The target was the nuclear-export cofactor Arc1-like N-terminal domain-containing protein from Theria.

Target sequence: MTHLMGRRHISLDHKFILLSLKTPAGLPVLNDYLADKSYIEGYVPSQADVAVFEAISGPPPADLCHALRWYNHIKSYEKEKASLPGVKTSSYL

Starting binder: MKKVKKLLKLLIKYGFKEYIYVRPHMKTIGDLFEQMQKTKSKKSKKLYKKMIKIQLRSLIIVVKKLNLGPPSKKVIKIIKEILKD

Here is the predicted structure of the unmutated complex.
């Protein structure tokens, strides 16, 4: 289906988030993106979540509740992060 | 939200916590549920409910992918009931 091919913009979404995190506005952008999602990409934790998690210097403030929820959820995968699926995206930035 | 504890107990009973894509969902949902019960703020309770539902929408996909037969069907049924709440 052509719509499935168009949905590949999901991988571009985490690149946009990583670029946004280079600025002070990055955490609010991440928070809005996560308002209806458990993960940066897909339905399981992946290297996209690891890349975004590692781009953040610490837990988001509590008023960015979706980002903080996500941060704590991804932190629970800390011991498994090397084995999570996906391509490490930090090399593209 | 009345069935969240039942869901967590069923996930343990059926061995779903042995799956790395399920266990952190159980922890996150459990923590959010506890915070929801502790807070006095109606706004905060509504927000915790929303966040629990976000995690449940991801969890139901994982349970469907695992496809363990009747245990998955029972878990999916309860998740759908909570999402309707």
């Amino acid at each position: 289906m052509t719509h499935l091919m168009g949905r590949r913009h999901i991988s571009l979404d985490h690149k946009f988030i990583l670029l946004s995190l280079k600025t002070p506005a990055g955490l609010p952008v991440l928070n809005d993106y996560l308002a209806d999602k458990s993960y940066i990409e897909g339905y399981v934790p992946s290297q996209a979540d690891v890349a975004v998690f590692e781009a953040i210097s610490g837990p988001p403030p509590a008023d960015l509740c979706h980002a903080l929820r996500w941060y704590n959820h991804i932190k629970s995968y800390e011991k498994e992060k090397a084995s999570l699926p996906g391509v490490k995206t930090s090399s593209y930035l | 939200m009345k069935k969240v504890k039942k869901l967590l107990k069923l996930l343990i009973k059926y061995g779903f916590k042995e799956y790395i894509y399920v266990r952190p969902h159980m922890k996150t949902i459990g923590d959010l549920f506890e915070q929801m019960q502790k807070t006095k703020s109606k706004k905060s309770k509504k927000l915790y409910k929303k966040m629990i539902k976000i995690q449940l929408r991801s969890l139901i996909i994982v349970v469907k992918k695992l496809n363990l037969g009747p245990p998955s069907k029972k878990v999916i049924k309860i998740i759908k009931e909570i999402l309707k709440d």

Every structure and binding outcome described here was predicted by computation rather than measured.

## Mutant 1: P24I

P24I replaced a proline in the binder's second helix that rested against the target's Y77. Predicted affinity was lower than for the starting design, which remained the reference. The model could not place the mutant reliably; a branched side chain may have fitted this spot less well than the compact ring.

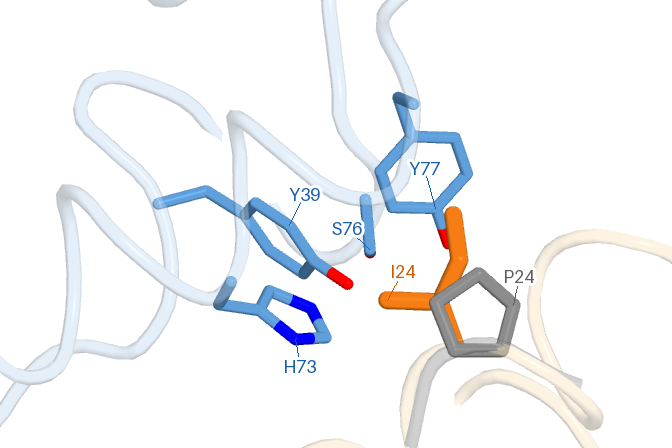
P24I overlaid on the reference pose near target Y39, H73, S76 and Y77, with the old side chain gray, the new one orange and target residues blue. In every panel, a dashed line is a polar contact in that particular model; the text counts only contacts that most of the models share.

## Mutant 2: Y21L, P24L, T28D, I54V

In helix 2, Y21L, P24L and T28D changed residues that met target V44 and P45, Y77, and H73, respectively. In helix 3, I54V shortened a side chain lying against target D36, K37 and R69. The combination underperformed in silico. No dependable binding arrangement emerged, and the cost could not be assigned to any one edit.

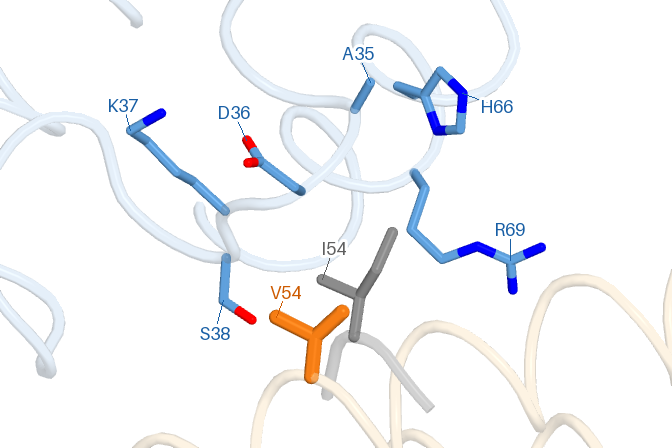
I54V, shown with target D36, K37, S38 and R69.

## Mutant 3: S58L

S58L put leucine in helix 3 where serine had hydrogen-bonded to target S38. By the model, the mutant was less likely to bind. Its placement was uncertain, but leucine's side chain cannot form hydrogen bonds and probably made a poor partner for the target's serine.

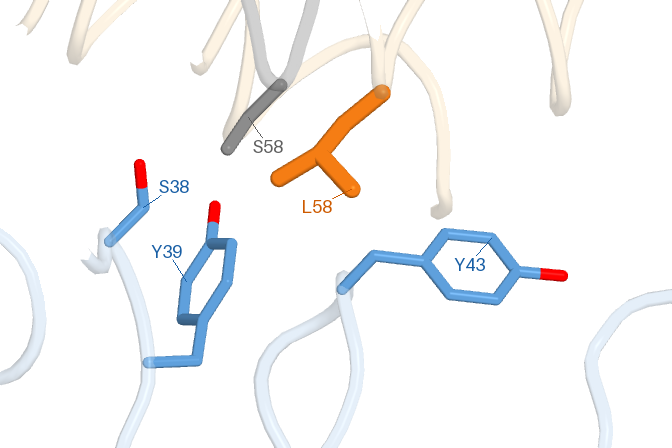
S58L beside target S38, Y39 and Y43.

## Mutant 4: I54K

I54K introduced a positive charge where isoleucine touched target D36, K37 and R69 while its backbone hydrogen-bonded to S38. The result was a predicted loss. The complex was not modelled with confidence, though a flexible, charged lysine plausibly failed to reproduce the nonpolar packing.

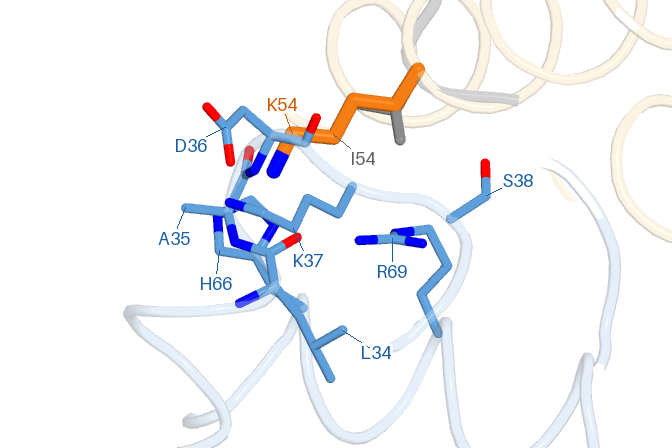
I54K superimposed on the reference pose, among target D36, K37, S38 and R69.

## Mutant 5: I61L

I61L moved the branch point of a helix 3 side chain that leaned on target Y43. Predicted affinity increased greatly, and this mutant became the reference. Leucine still met Y43, while binder V62 gained contact with that tyrosine and K65 lost it. The altered shape may have seated the helix better against the aromatic ring.

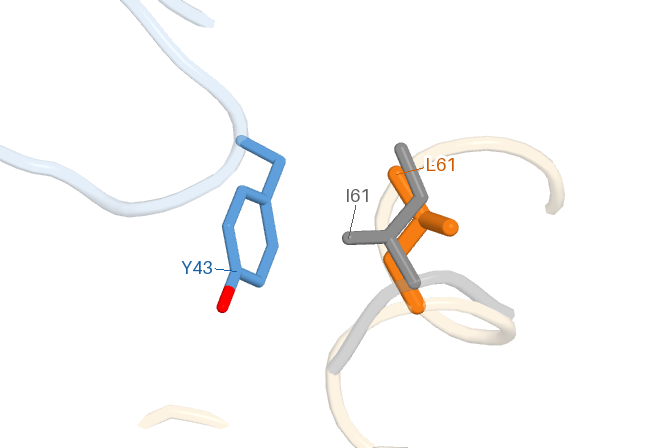
I61L next to target Y43.

## Mutant 6: Q55W

Q55W replaced a helix 3 glutamine that hydrogen-bonded to target S38, R69 and H73. The mutant underperformed the reference by a wide margin in silico. It had no convincing docked position, perhaps because the bulky indole could not match an amide that both donates and accepts hydrogen bonds.

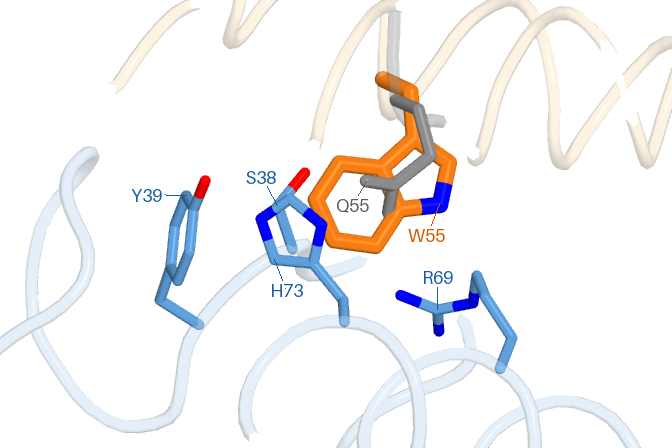
Q55W with target S38, Y39, R69 and H73.

## Mutant 7: S58D

S58D placed a carboxylate where the binder's serine hydrogen-bonded to target S38. This brought a predicted gain, and the edit joined I61L in the reference. Aspartate bonded to both the side chain and backbone of S38 and lay against S38 and Y43. A small hydrogen-bond acceptor apparently suited this target loop better than leucine had.

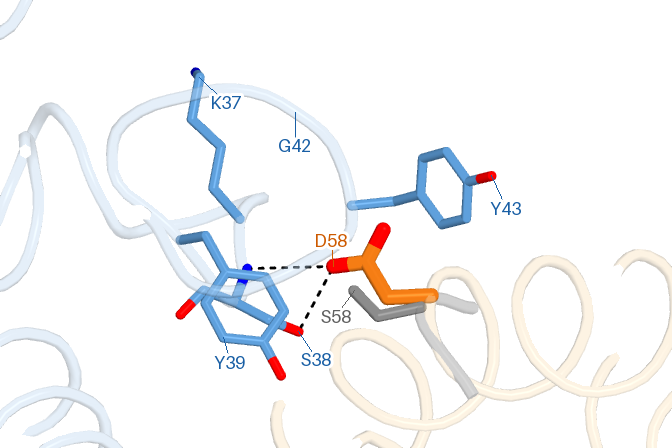
S58D alongside target K37, S38, Y39 and Y43.

## Mutant 8: R23L

R23L removed the charge from a helix 2 residue that formed a salt bridge with target E80. Predicted affinity was much lower. Leucine found no lasting partner, and the binder lost backbone hydrogen bonds from I20 to target Y77 and from I54 to target S38. Some new packing appeared elsewhere, but the ion pair had probably helped hold the wider interface in register.

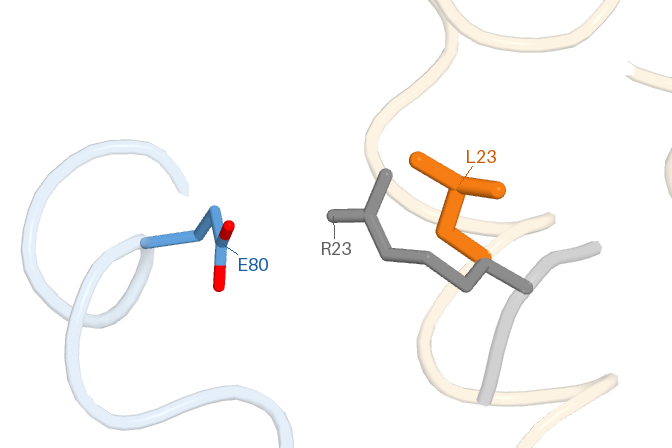
R23L and target E80.

## Mutant 9: Q55D

Q55D substituted a shorter, acidic residue for the glutamine bonded to target S38, R69 and H73. A large predicted loss followed. Aspartate only grazed S38 and H73, and neighbouring binder I54 lost its hold on target S38 and R69. Together with Q55W, this suggested that the site required glutamine's reach as well as its polarity.

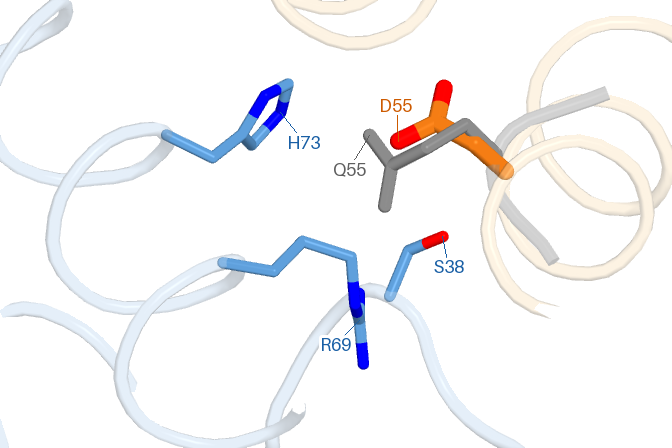
Q55D near target S38, R69 and H73.

## Mutant 10: I54E

I54E brought a negative charge to the binder position nestled against target D36, K37 and R69. The mutant was far less likely to bind, by the model, and no trustworthy pose was found. Since both charges had fared poorly, this position probably depended on nonpolar contact with the carbon portions of those charged target residues.

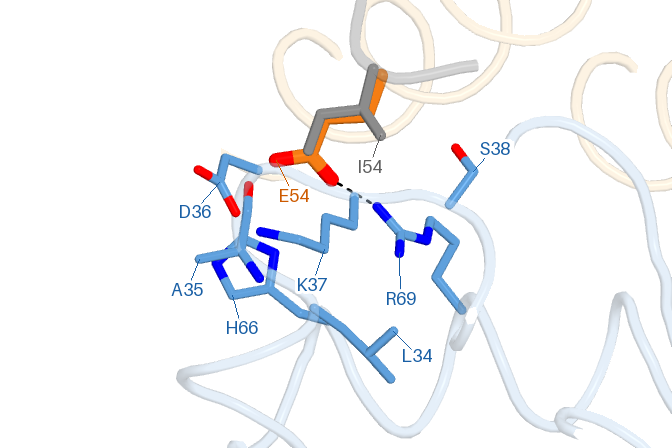
I54E amid target D36, K37, S38 and R69.

## Mutant 11: H25S, L47F, D58W, K65Y

H25S changed a helix 2 histidine that hydrogen-bonded to target Y39 and touched H73. In helix 3, D58W replaced the partner of target S38, K65Y a lysine brushing target Y43, and L47F a leucine without steady contact in this reference. Predicted affinity decreased sharply. The binding geometry was unresolved; losing the hydrogen bonds of H25 and D58 was a plausible cause, although no edit was isolated.

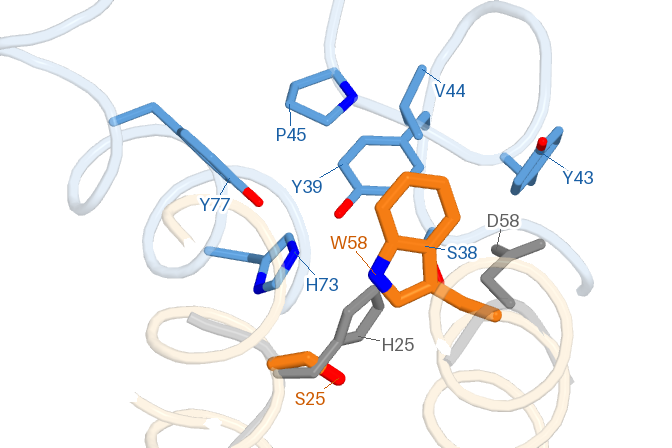
D58W and H25S laid onto the reference pose, with target S38, Y39, Y43 and H73.

## Mutant 12: P24Y

P24Y exchanged proline for a large aromatic residue. In this reference, the proline touched target S76 and Y77, and its backbone hydrogen-bonded to target H73. The mutant underperformed heavily in silico. It could not be docked with confidence, and tyrosine, like isoleucine before it, may have been an awkward shape against the target helix.

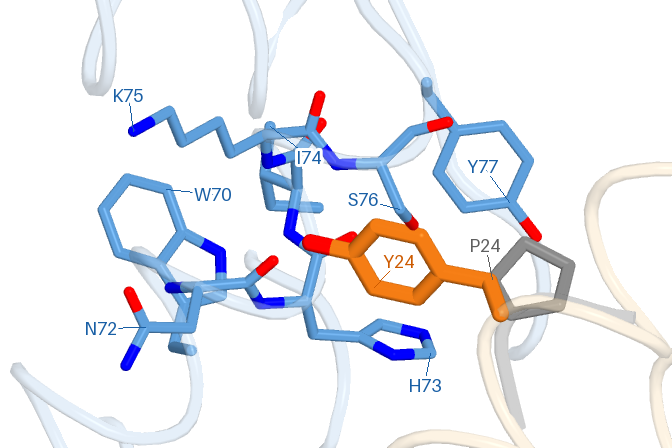
P24Y overlaid on the reference pose beside target H73, S76 and Y77.

## Mutant 13: L61P

L61P put proline into helix 3 at the leucine contacting target Y43. Predicted affinity was far lower. Proline still touched Y43, and binder R57 gained a hydrogen bond to the backbone of target D36, but binder I54 and Q55 lost their bonds to target S38 and R69, respectively. Lacking a backbone NH, proline probably distorted the helix that carried them.

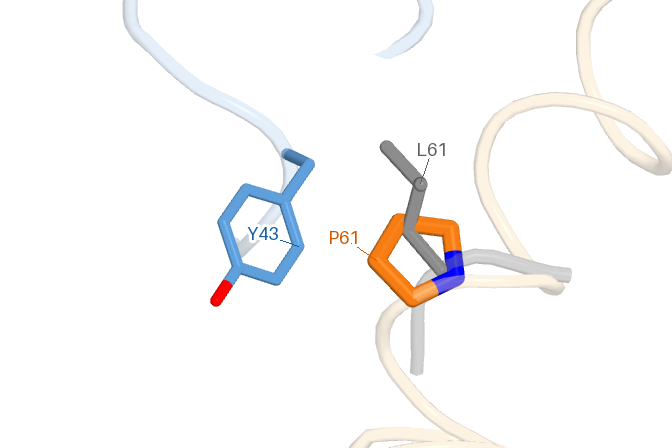
L61P beside target Y43.

## Mutant 14: K17S, P24H, D58S, L61I

K17S altered a binder loop residue with no steady target contact, and P24H replaced the proline against target S76 and Y77. D58S and L61I restored the starting residues facing target S38 and Y43. The mutant outperformed the reference in silico, and all four edits were carried forward.

H24 kept the packing against S76 and Y77 and formed hydrogen bonds with target E80 and with both the side chain and backbone of S76. Binder S17 had no persistent partner, while S58 and I61 still met S38 and Y43. The polar imidazole offered a likely explanation, since it could pack and hydrogen-bond within a smaller frame than tyrosine, but its contribution was not separated from the others.

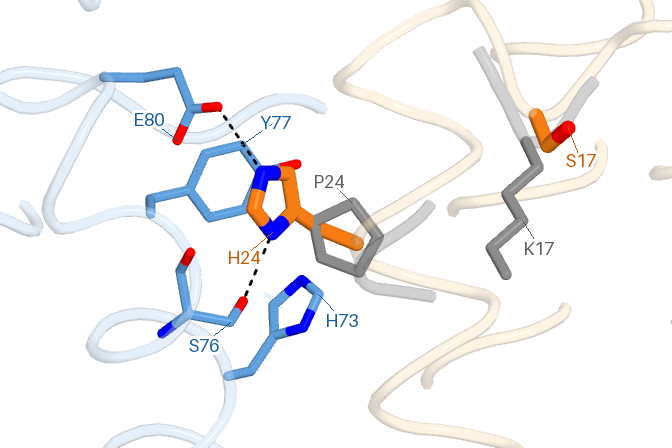
P24H and K17S, shown with target H73, S76, Y77 and E80.

## Mutant 15: Y21A, H25Y, K50L, L66V

Y21A removed a ring touching target V44, P45, Y77 and L93, while H25Y enlarged the partner of target Y39 and H73. In helix 3, K50L changed a contact with target H66, and L66V a residue with no regular partner. The predicted loss was large. No reliable complex emerged; removing tyrosine's broad surface could have mattered, but so could the accompanying edits.

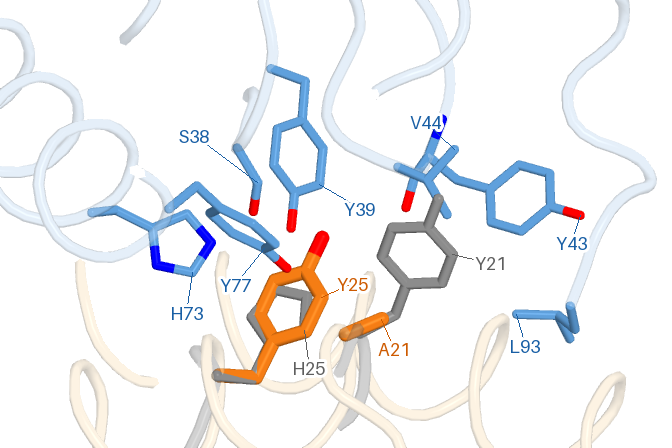
Y21A and H25Y superimposed on the reference pose near target Y39, V44, H73, Y77 and L93.

## Mutant 16: I61K

I61K swapped the isoleucine against target Y43 for lysine. By the model, binding became much less likely. Lysine made no stable contact and the binder shifted, losing the hydrogen bonds from I54 and S58 to target S38 and the contact of K65 with Y43. Hydrophobic packing here seemed to steady a long stretch of helix 3.

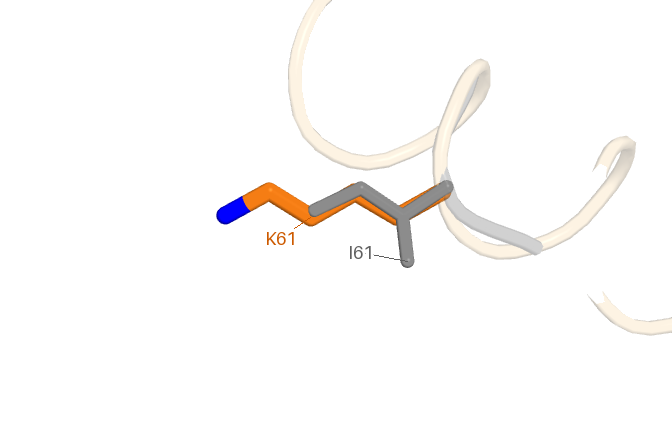
I61K, with the reference binder laid onto the mutant's pose and no target residue near enough to draw.

## Mutant 17: I20K

I20K placed a positive charge on a helix 2 residue that lay against target E80. Predicted affinity decreased steeply. Despite the nearby acid, lysine only skimmed target Y77, E80 and S83, and the salt bridge from binder R23 to E80 disappeared. Isoleucine may have helped to position that ion pair.

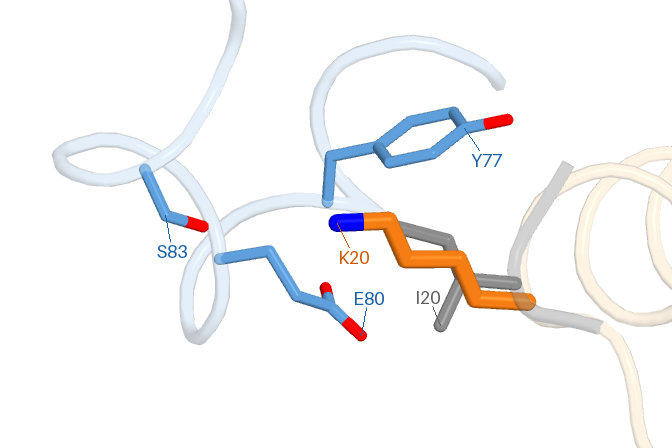
I20K with target Y77, E80 and S83.

## Mutant 18: T28Q

T28Q lengthened a helix 2 residue that both touched and hydrogen-bonded to target H73. The mutant strongly underperformed in silico. Glutamine kept the contact but not the bond, and binder R23 and I54 lost their links to target E80 and R69, respectively. Threonine's short side chain probably held its hydroxyl at a more suitable distance.

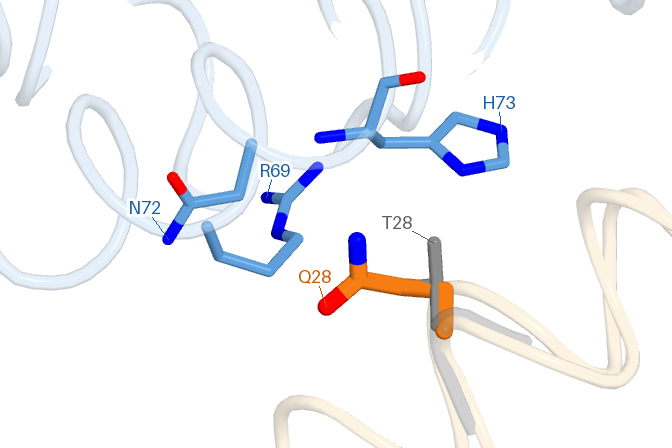
T28Q near target R69, N72 and H73.

## Mutant 19: Y14N, H24P, L47Q, L68I

H24P returned proline to the position bonded to target S76 and E80, and L47Q changed a contact with target C65. Y14N in helix 1 and L68I in a loop altered binder residues without steady target contacts. Predicted affinity was much lower.

Proline touched S76 and Y77 without histidine's hydrogen bonds, Q47 still met C65, and binder I20 regained its backbone bond to Y77. The result was consistent with a role for H24, though the other edits might have disturbed the binder's fold.

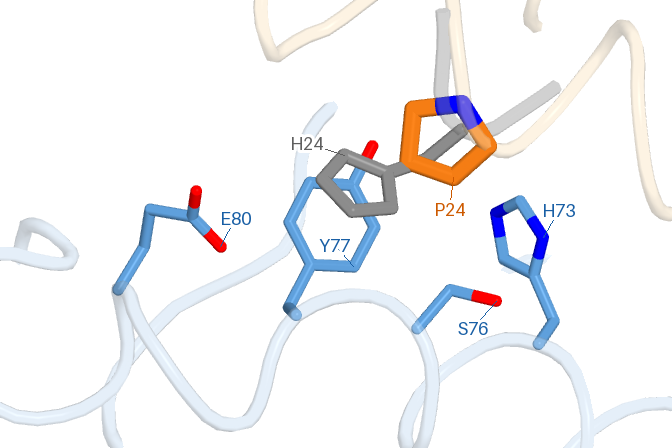
H24P beside target H73, S76, Y77 and E80.

## What the target wanted

Mutant 14 was the best of the series, with far higher predicted affinity than the start and a confidently modelled interface. It differed from the starting binder only by K17S and P24H.

Final binder: MKKVKKLLKLLIKYGFSEYIYVRHHMKTIGDLFEQMQKTKSKKSKKLYKKMIKIQLRSLIIVVKKLNLGPPSKKVIKIIKEILKD

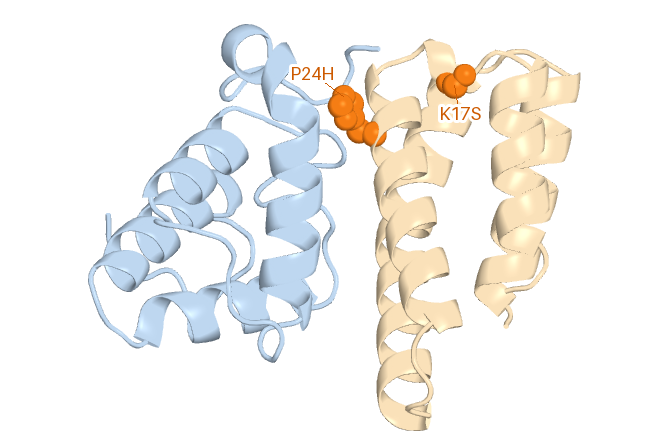
The whole final complex, with the target pale blue, the binder pale orange and the side chains that differ from the start as orange spheres.

Along binder helix 2, the predictions favored nonpolar I20 and positively charged R23 at target E80, and the short hydroxyl side chain of T28 at target H73. They also favored a design with histidine at 24, hydrogen-bonding to target S76 and E80. The binder's Y21 supplied broad aromatic packing and H25 bonded to target Y39, although the evidence for these three rings came only from combined edits.

Along helix 3, the predictions favored nonpolar I54 against target D36, K37 and R69, the amide of Q55 reaching target S38 and R69, and a small hydrogen-bonding residue at 58 facing S38. Position 61 called for a branched hydrophobic side chain against target Y43. Leucine at 61 and aspartate at 58 each gave a predicted gain as single edits, but neither was tested alongside H24.

The predictions disfavored either charge at binder position 54, lysine at 20 or 61, leucine at 23, and proline at 61. They also went against isoleucine or tyrosine at 24, large hydrophobic residues at 55 or 58, and polar replacements of a different length at 28 or 55. A nearby charge on the target was not reason enough to add its opposite where a nonpolar side chain already fitted.